# Shaping a minibinder for an HD domain protein

The target is an HD domain-containing protein from Acidobacteriota, and the sequence used here may be just one domain of it.

Target sequence: MLSVLLELQRLKRLDRTGWVLRGLPPGAESVAAHSYGVALAAMLLADECTARGVELNVERVLRLALLHDLQETRTGDMPRTVADYYGREARKRAERAAFDDVMRGAGARARAWRRDW

The binder is a helical miniprotein of 66 residues.

Starting sequence: MDVEDIYEALVELDREADNGELTDSEAKKRMKEILDAFYDVPGGSDEDIMEFASIAWSILFKLLRE

Computed backbone of the complex, before any changes:
Amino acid sequence: MLSVLLELQRLKRLDRTGWVLRGLPPGAESVAAHSYGVALAAMLLADECTARGVELNVERVLRLALLHDLQETRTGDMPRTVADYYGREARKRAERAAFDDVMRGAGARARAWRRDW
Amino acid sequence: MDVEDIYEALVELDREADNGELTDSEAKKRMKEILDAFYDVPGGSDEDIMEFASIAWSILFKLLRE
Repeated sequence: MLSVLLELQRLKRLDRTGWVLRGLPPGAESVAAHSYGVALAAMLLADECTARGVELNVERVLRLALLHDLQETRTGDMPRTVADYYGREARKRAERAAFDDVMRGAGARARAWRRDW
Repeated sequence: MDVEDIYEALVELDREADNGELTDSEAKKRMKEILDAFYDVPGGSDEDIMEFASIAWSILFKLLRE
């Protein structure tokens, strides 16, 4: 657990690569800031959908959003275009391997977190 | 419109915004239309909500700059 929590601190220091490639200065949006923004947006959209009668698990929506880019502590932020050059399957394999490495110290709970990733 | 159509609309909006093909006003109008259509999609999943939010967040970041 401690090793996982320490690794997750890297998300605060990683810049979104897409903004760097557009020439924005460092710190425009960290991976952590992005992940927080996505989680907030997903919660608000899910709550609106639920109010309209859509059956959703908002807790699961939040878990998906918070975990979505966790593997970037190992891969760095990969822009959408990575799949264009390497292929979607190669990108997915790299993301799975990185996620599994980050979670290696988490024990039995890693399986539950992988299901929401 | 289904979930895949909405995803494709978001991706296309993202590309047009990157290429400078839209004014700020046009991009915001398109985003509102996509969002409204998203609420009307029957059977949206937890994953669909998260994926939509992820792409939309990046588009909104671009609009804030403009």

The site is mostly helical. Its middle is a nonpolar surface that includes target Val38, Ala42, Leu45 and Val61, flanked by Trp19 and Arg22 at one end and by Arg52 and Arg60 at the other.

Nothing here is measured: all structures are modelled, and each effect on binding is a computed judgment of the interface. Every variant is made from, and compared with, the parent sequence, meaning the best design so far.

## The ends of binder helix 3 and neighboring helix 2

Q: Binder Asp46 forms a salt bridge with target Arg60 and a hydrogen bond to the Asn57 backbone, while binder Arg65 rests on target Leu24. What do D46L and R65L do together?

A: Predicted binding is weaker. Leu46 touches target Leu56, Arg60 and Val61 without either polar bond, and Leu65 stays on Leu24. Binder Ile49 also loses target Ala46. Disturbed packing may contribute, but the effects of the two mutations cannot be separated.

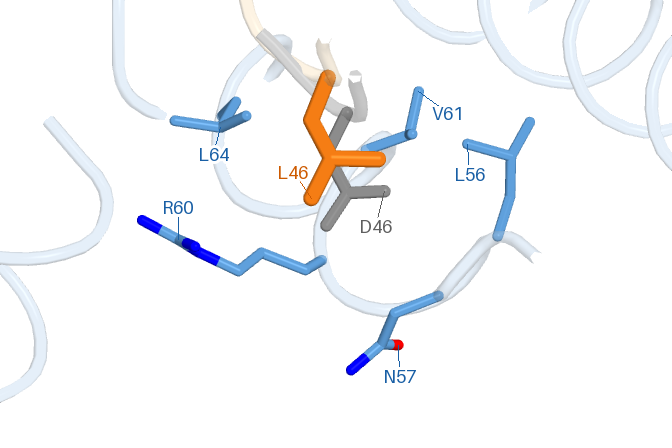
Binder mutation D46L, with the old side chain in gray, the new one in orange, and target residues including Asn57, Arg60 and Val61 in blue. Only one of the repeated predictions is pictured each time, with dashes for its possible hydrogen bonds; the discussion ignores those that don't recur across predictions.

Q: Binder Phe38 lies against target Cys49. How does F38H fare?

A: It brings a large predicted loss. His38 only grazes Cys49, binder Asp46 loses packing against target Asn57 and Arg60, and binder Ile49 loses target Val61. The smaller, more polar ring probably gives less support to this end of the interface.

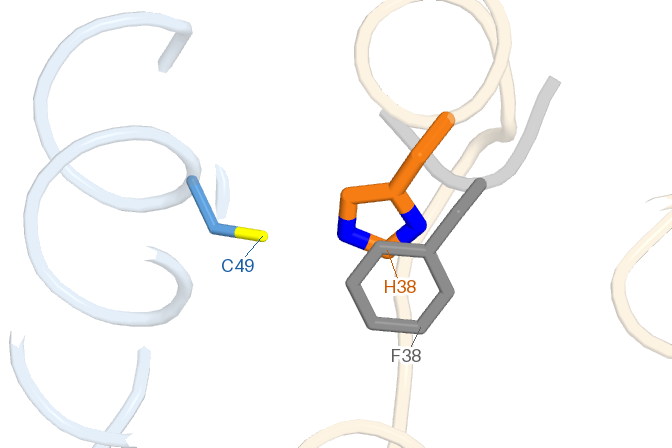
Binder mutation F38H beside target Cys49.

## Along binder helix 3

Q: Binder Ile49 sits among target Ala42, Ala46, Leu56 and Val61. What follows from I49F?

A: Predicted affinity is about the same, and the parent sequence stays. Phe49 also reaches target Leu45 and Cys49, but binder Phe52, Ala53 and Trp57 lose contact with target Leu45, Ala41 and His34, respectively. The gains and losses may cancel.

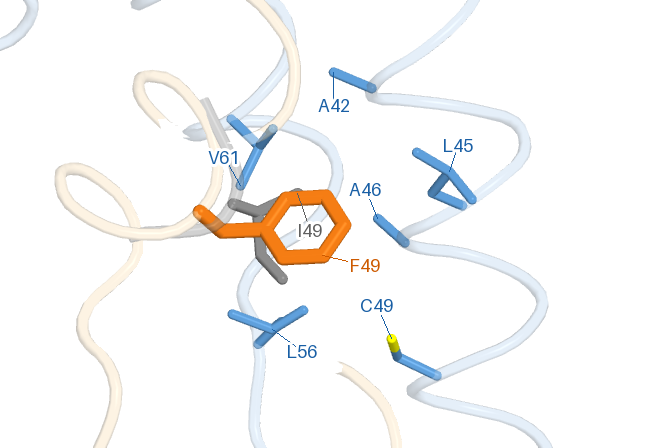
Binder mutation I49F among target Ala42, Leu45, Ala46, Cys49, Leu56 and Val61.

Q: Binder Ile55 makes no lasting contact with the target. What is the effect of I55V?

A: Predicted binding is essentially unchanged, and Ile55 is retained. Valine does not engage the target either, which plausibly explains why trimming this side chain matters little.

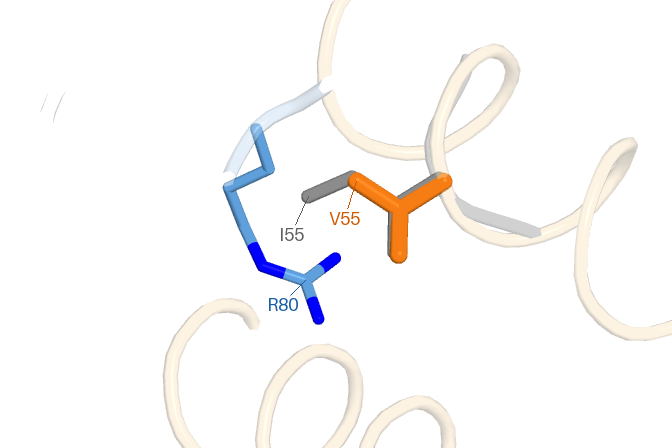
Binder mutation I55V, shown with target Arg80.

Q: Binder Phe61 touches target Trp19, Leu24, Ala28 and Glu29, and binder Lys62 lies against target Trp19 and the like-charged Arg22. What happens with F61Q and K62E?

A: The pair is predicted to destabilize the complex. Glu62 forms a salt bridge with Arg22 but leaves Trp19. Gln61 keeps Trp19 and hydrogen-bonds to Glu29 but gives up Leu24 and Ala28, while binder Trp57 loses its own bond to Glu29. The new polar contacts may not repay the lost packing.

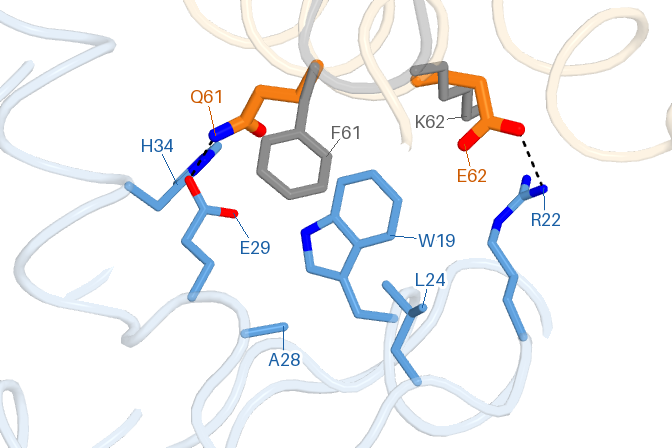
Binder mutations F61Q and K62E with target Trp19, Arg22, Leu24, Ala28 and Glu29.

Q: Binder Ile49 occupies the nonpolar patch around target Ala46 and Val61, and binder Ala53 meets target Ala41 and Ala42. What comes of I49N with A53W?

A: Predicted binding is far weaker. The variant cannot be placed reliably on the target, so its contacts are unknown. A polar amide in a greasy patch and a bulky ring in a tight space are both plausible causes.

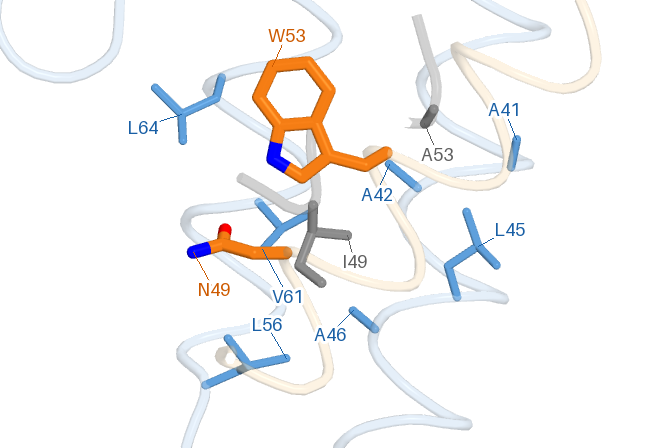
Binder mutations I49N and A53W, overlaid on the parent sequence's pose, with target Ala41, Ala42, Ala46 and Val61.

Q: Binder Lys62 touches target Trp19 and holds its positive charge near target Arg22. What does K62Y do?

A: It is predicted to stabilize the complex, and this variant becomes the parent sequence. Tyr62 touches both residues, and binder Asp14 gains a salt bridge with Arg22. A neutral aromatic ring likely relieves charge repulsion while offering a broad face to the tryptophan and arginine.

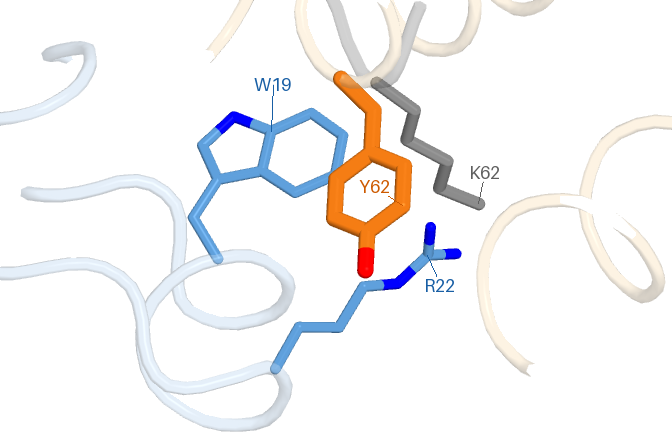
Binder mutation K62Y beside target Trp19 and Arg22.

Q: Binder Phe52 leans on target Leu45, and binder Ala53 faces target Ala41 and Ala42. How do F52M and A53F fare?

A: Predicted affinity is much lower. Met52 has no persistent target contact, while Phe53 touches Ala42 and Leu45. Binder Ile49 loses target Ala42 and Ala46, suggesting that the new ring wedges the helices apart. This fits the variant containing A53W, although neither tests position 53 alone.

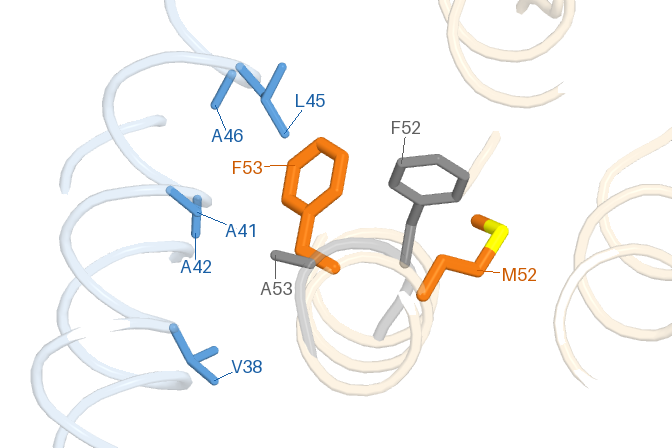
Binder mutations F52M and A53F with target Ala41, Ala42, Leu45 and Ala46.

Q: Binder Met50 contacts target Leu64, Ala65 and His68. What is the result of M50F?

A: Predicted binding holds about level, so Met50 stays. Phe50 keeps those partners and adds target Val38. Elsewhere, binder Ile49 gains packing while binder Glu47 and Trp57 lose some. There appears to be room for a ring, with no net benefit.

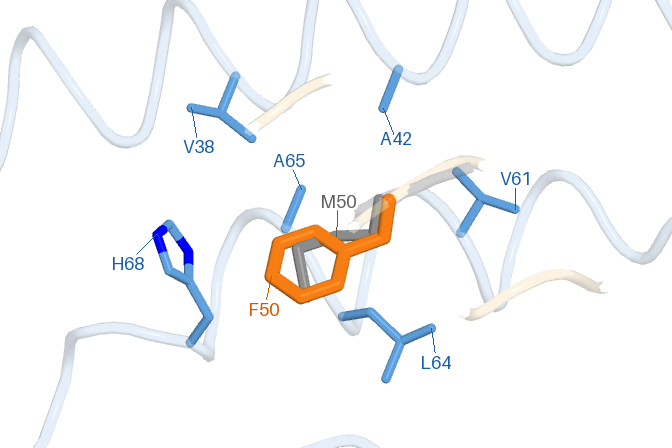
Binder mutation M50F with target Val38, Leu64, Ala65 and His68.

## Around target Arg52

Q: Binder Tyr39 lies across target Leu45, Glu48, Cys49 and Arg52, and binder Tyr62 meets target Trp19 and Arg22. What do Y39Q and Y62T do?

A: The result is a predicted loss. Gln39 is left with a hydrogen bond to Arg52 involving the backbone. Thr62 keeps Trp19 but not Arg22, which also loses its salt bridge to binder Asp14. Both mutations remove packing surface, so either could be responsible.

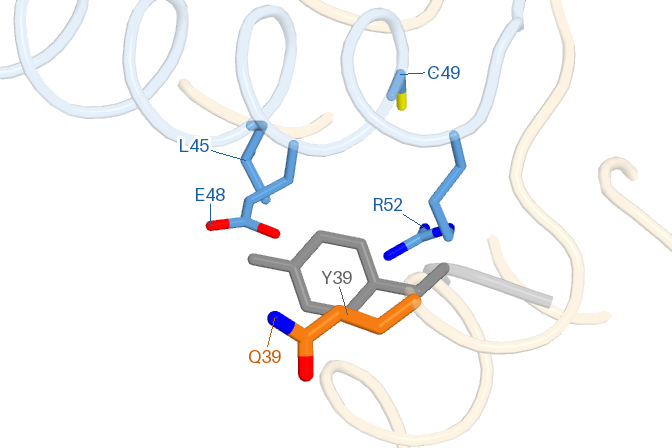
Binder mutation Y39Q with target Leu45, Glu48, Cys49 and Arg52.

Q: Binder Asp40, in helix 2, has no consistent partner on the target. What happens with D40L?

A: Predicted affinity hardly moves, and the mutation is not carried forward. Leu40 finds no partner either. Added hydrophobic surface presumably helps only when it has something to cover.

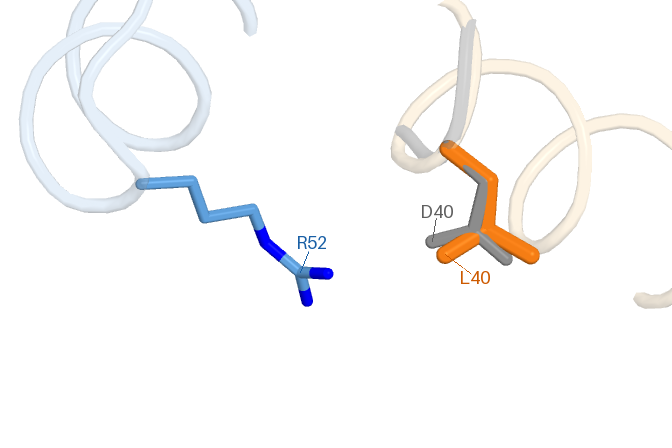
Binder mutation D40L, shown with target Arg52.

## Around target His34 and Val38

Q: Binder Ser54 touches target Val38, while binder Ser58 hydrogen-bonds to target Arg16 and touches Trp19. What follows from S54Y with S58A?

A: Predicted binding is weaker. Tyr54 reaches target His34 and His68 as well as Val38, while Ala58 keeps Trp19 but lacks the hydroxyl that bonds to Arg16. The missing bond or crowding by tyrosine could outweigh the extra contact.

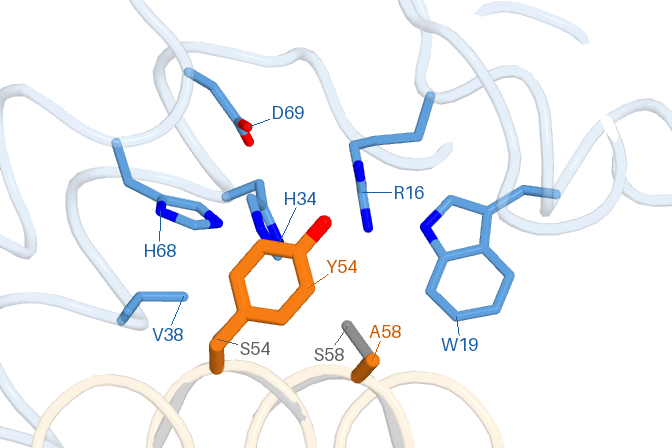
Binder mutations S54Y and S58A with target Arg16, Trp19, His34, Val38 and His68.

Q: Binder Asp18, in helix 1, forms a salt bridge with target Arg22. Binder Trp57 hydrogen-bonds to target Glu29 and covers His34, Gly37 and Val38. How do D18E and W57Y fare?

A: They give a predicted gain, and both enter the parent sequence. Glu18 preserves the salt bridge, and Tyr57 keeps the Glu29 bond and the contact with Gly37 and Val38, though not His34. Binder Ile49 now also reaches target Leu45 and Cys49. The helix may settle better with a smaller ring, but neither mutation can be credited alone.

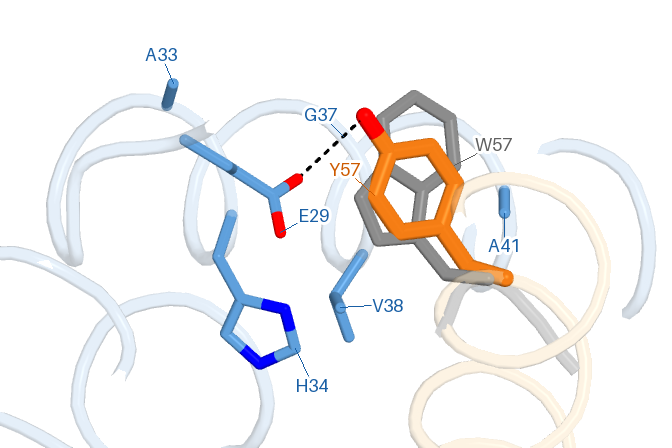
Binder mutation W57Y with target Glu29, His34, Gly37 and Val38.

## The rims of the interface

Q: Binder Asp46 bonds to target Arg60 and the Asn57 backbone, and binder Arg65 touches target Leu24. What is the effect of D46Y with R65N?

A: The pair is predicted to destabilize the complex greatly. Tyr46 keeps the backbone bond and adds target Leu56 but has no salt bridge, while Asn65 stays on Leu24. Binder Ile49 loses target Ala42, Leu45 and Ala46, so the bulky tyrosine may be lifting the helix off the nonpolar surface.

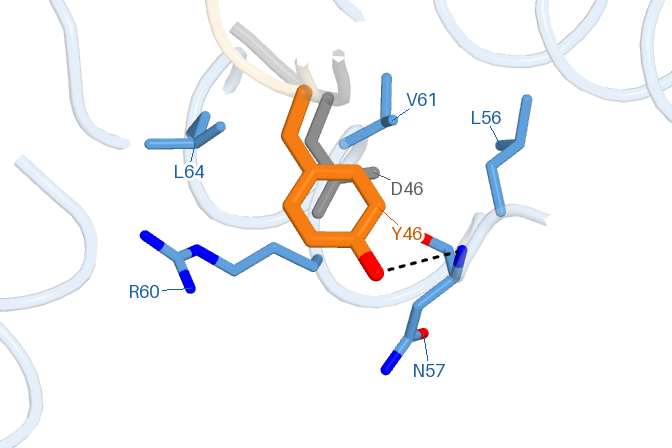
Binder mutation D46Y with target Leu56, Asn57, Arg60 and Val61.

Q: Binder Tyr39 contacts target Leu45, Glu48, Cys49 and Arg52, and binder Arg65 contacts target Leu24. What comes of Y39L with R65N?

A: Predicted affinity is higher, making this variant the parent sequence. Leu39 keeps Glu48 and Arg52, Asn65 keeps Leu24, and binder Asp40 gains a salt bridge with Arg52 that may explain the gain. The share due to each mutation is unknown, but finding R65N here points to D46Y as the likelier cause of the previous loss.

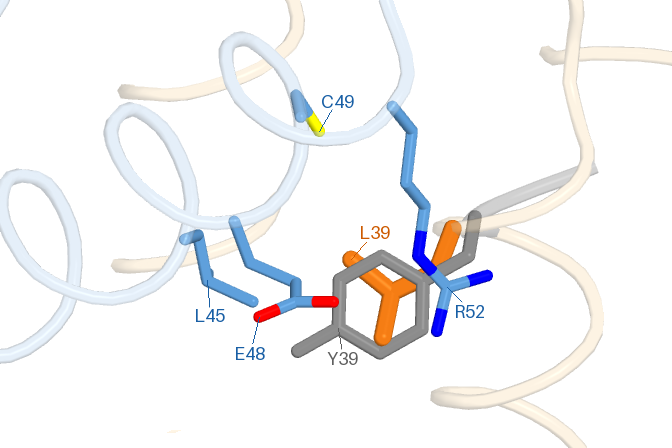
Binder mutation Y39L with target Leu45, Glu48, Cys49 and Arg52.

Q: Binder Asp46 still bonds to target Asn57 and Arg60, and binder Met50 rests against target Leu64, Ala65 and His68. What do D46P and M50F do?

A: Predicted binding is about the same, and neither is kept. Pro46 touches target Leu56, Arg60 and Val61 without the polar bonds. Phe50 adds target Val38, which binder Ser54 loses. Since M50F alone is also neutral in an earlier parent sequence, the Asp46 bonds seem dispensable. Bulk may better explain the losses in variants with leucine or tyrosine there.

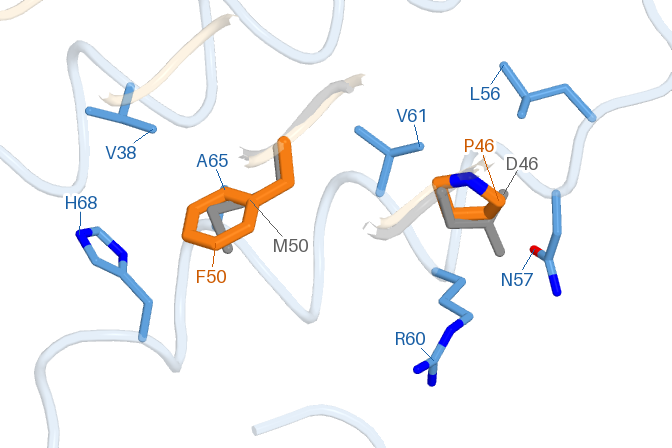
Binder mutations D46P and M50F with target Val38, Asn57, Arg60, Val61 and His68.

Q: Binder Tyr62 lies against target Trp19 and Arg22, and binder Asn65 against target Leu24. What happens with Y62R and N65V?

A: This variant is a predicted loss. Val65 keeps Leu24, and Arg62 keeps Trp19 but returns a positive charge to the vicinity of Arg22. That target arginine gains a salt bridge with binder Glu66 and loses the one with binder Asp14. Repulsion would agree with the K62Y result, though N65V may contribute.

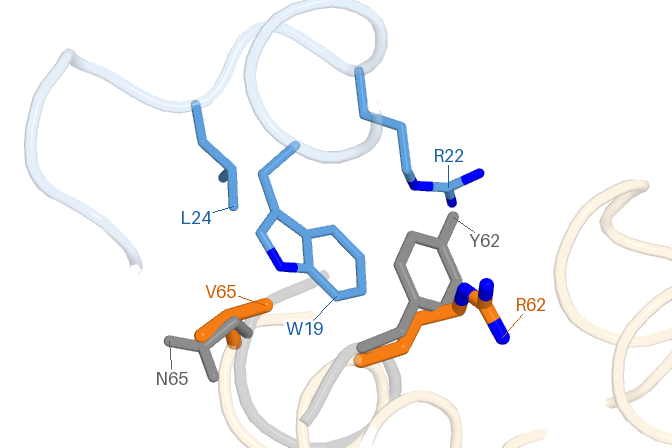
Binder mutations Y62R and N65V with target Trp19, Arg22 and Leu24.

Q: Binder Asp40 now forms a salt bridge with target Arg52, and binder Val41, in a loop, brushes target Val54. How do D40G and V41I fare?

A: Predicted affinity is little changed, and the parent sequence stands. Gly40 makes only faint contact with Arg52, as Ile41 does with Val54. The salt bridge disappears at no evident cost, which weakens it as an explanation for the gain from Y39L with R65N. The contacts leave that gain largely unexplained.

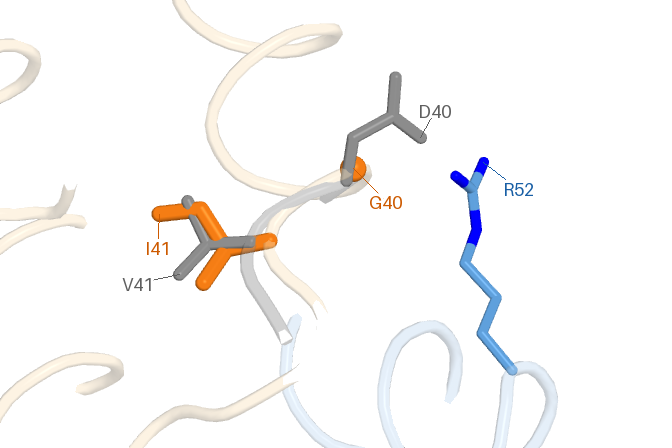
Binder mutations D40G and V41I, shown with target Arg52.

## The whole interface

The best design overall carries D18E, Y39L, W57Y, K62Y and R65N. Its predicted binding is far stronger than that of the starting design, and its interface is modelled with confidence.

Final sequence: MDVEDIYEALVELDREAENGELTDSEAKKRMKEILDAFLDVPGGSDEDIMEFASIAYSILFYLLNE

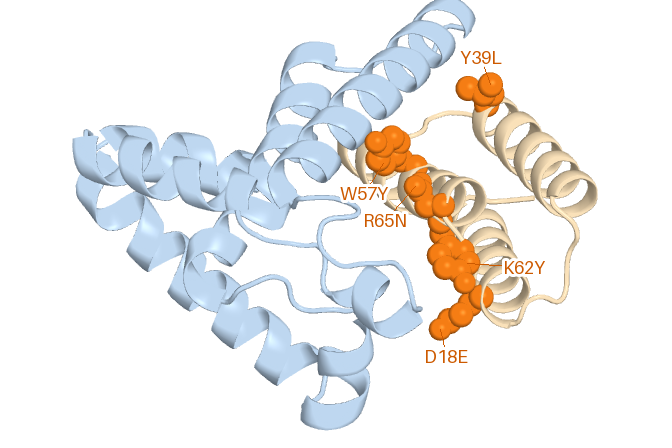
The final complex, with the target in pale blue, the binder in pale orange, and side chains that differ from the start as orange spheres.

The predictions favor a binder whose helix 3 lies close against the target's nonpolar middle. Binder positions 49 and 50 suit hydrophobic side chains, with phenylalanine doing no better than isoleucine and methionine. Phe52 and a small Ala53 are best kept, and Phe38 appears to support this region from helix 2. Further along, the favored design has serines at 54 and 58 and aromatic rings at 57, over target Gly37 and Val38, and at 61, against target Trp19.

At the rims, the clearest predicted preference is for a neutral aromatic at binder position 62, against target Trp19 and Arg22, with the acidic binder residues 14 and 18 nearby. Binder position 46 accepts compact aspartate or proline, and binder Leu39 and Asn65 are favored as a pair.

The predictions argue against histidine at binder position 38 and positive charge at 62. Less directly, since the evidence comes from paired mutations, they also disfavor bulk at 46, 53 and 54 and polar replacements at 49 and 61. Across these variants, preserving the close nonpolar fit appears to matter more to predicted binding than any individual salt bridge.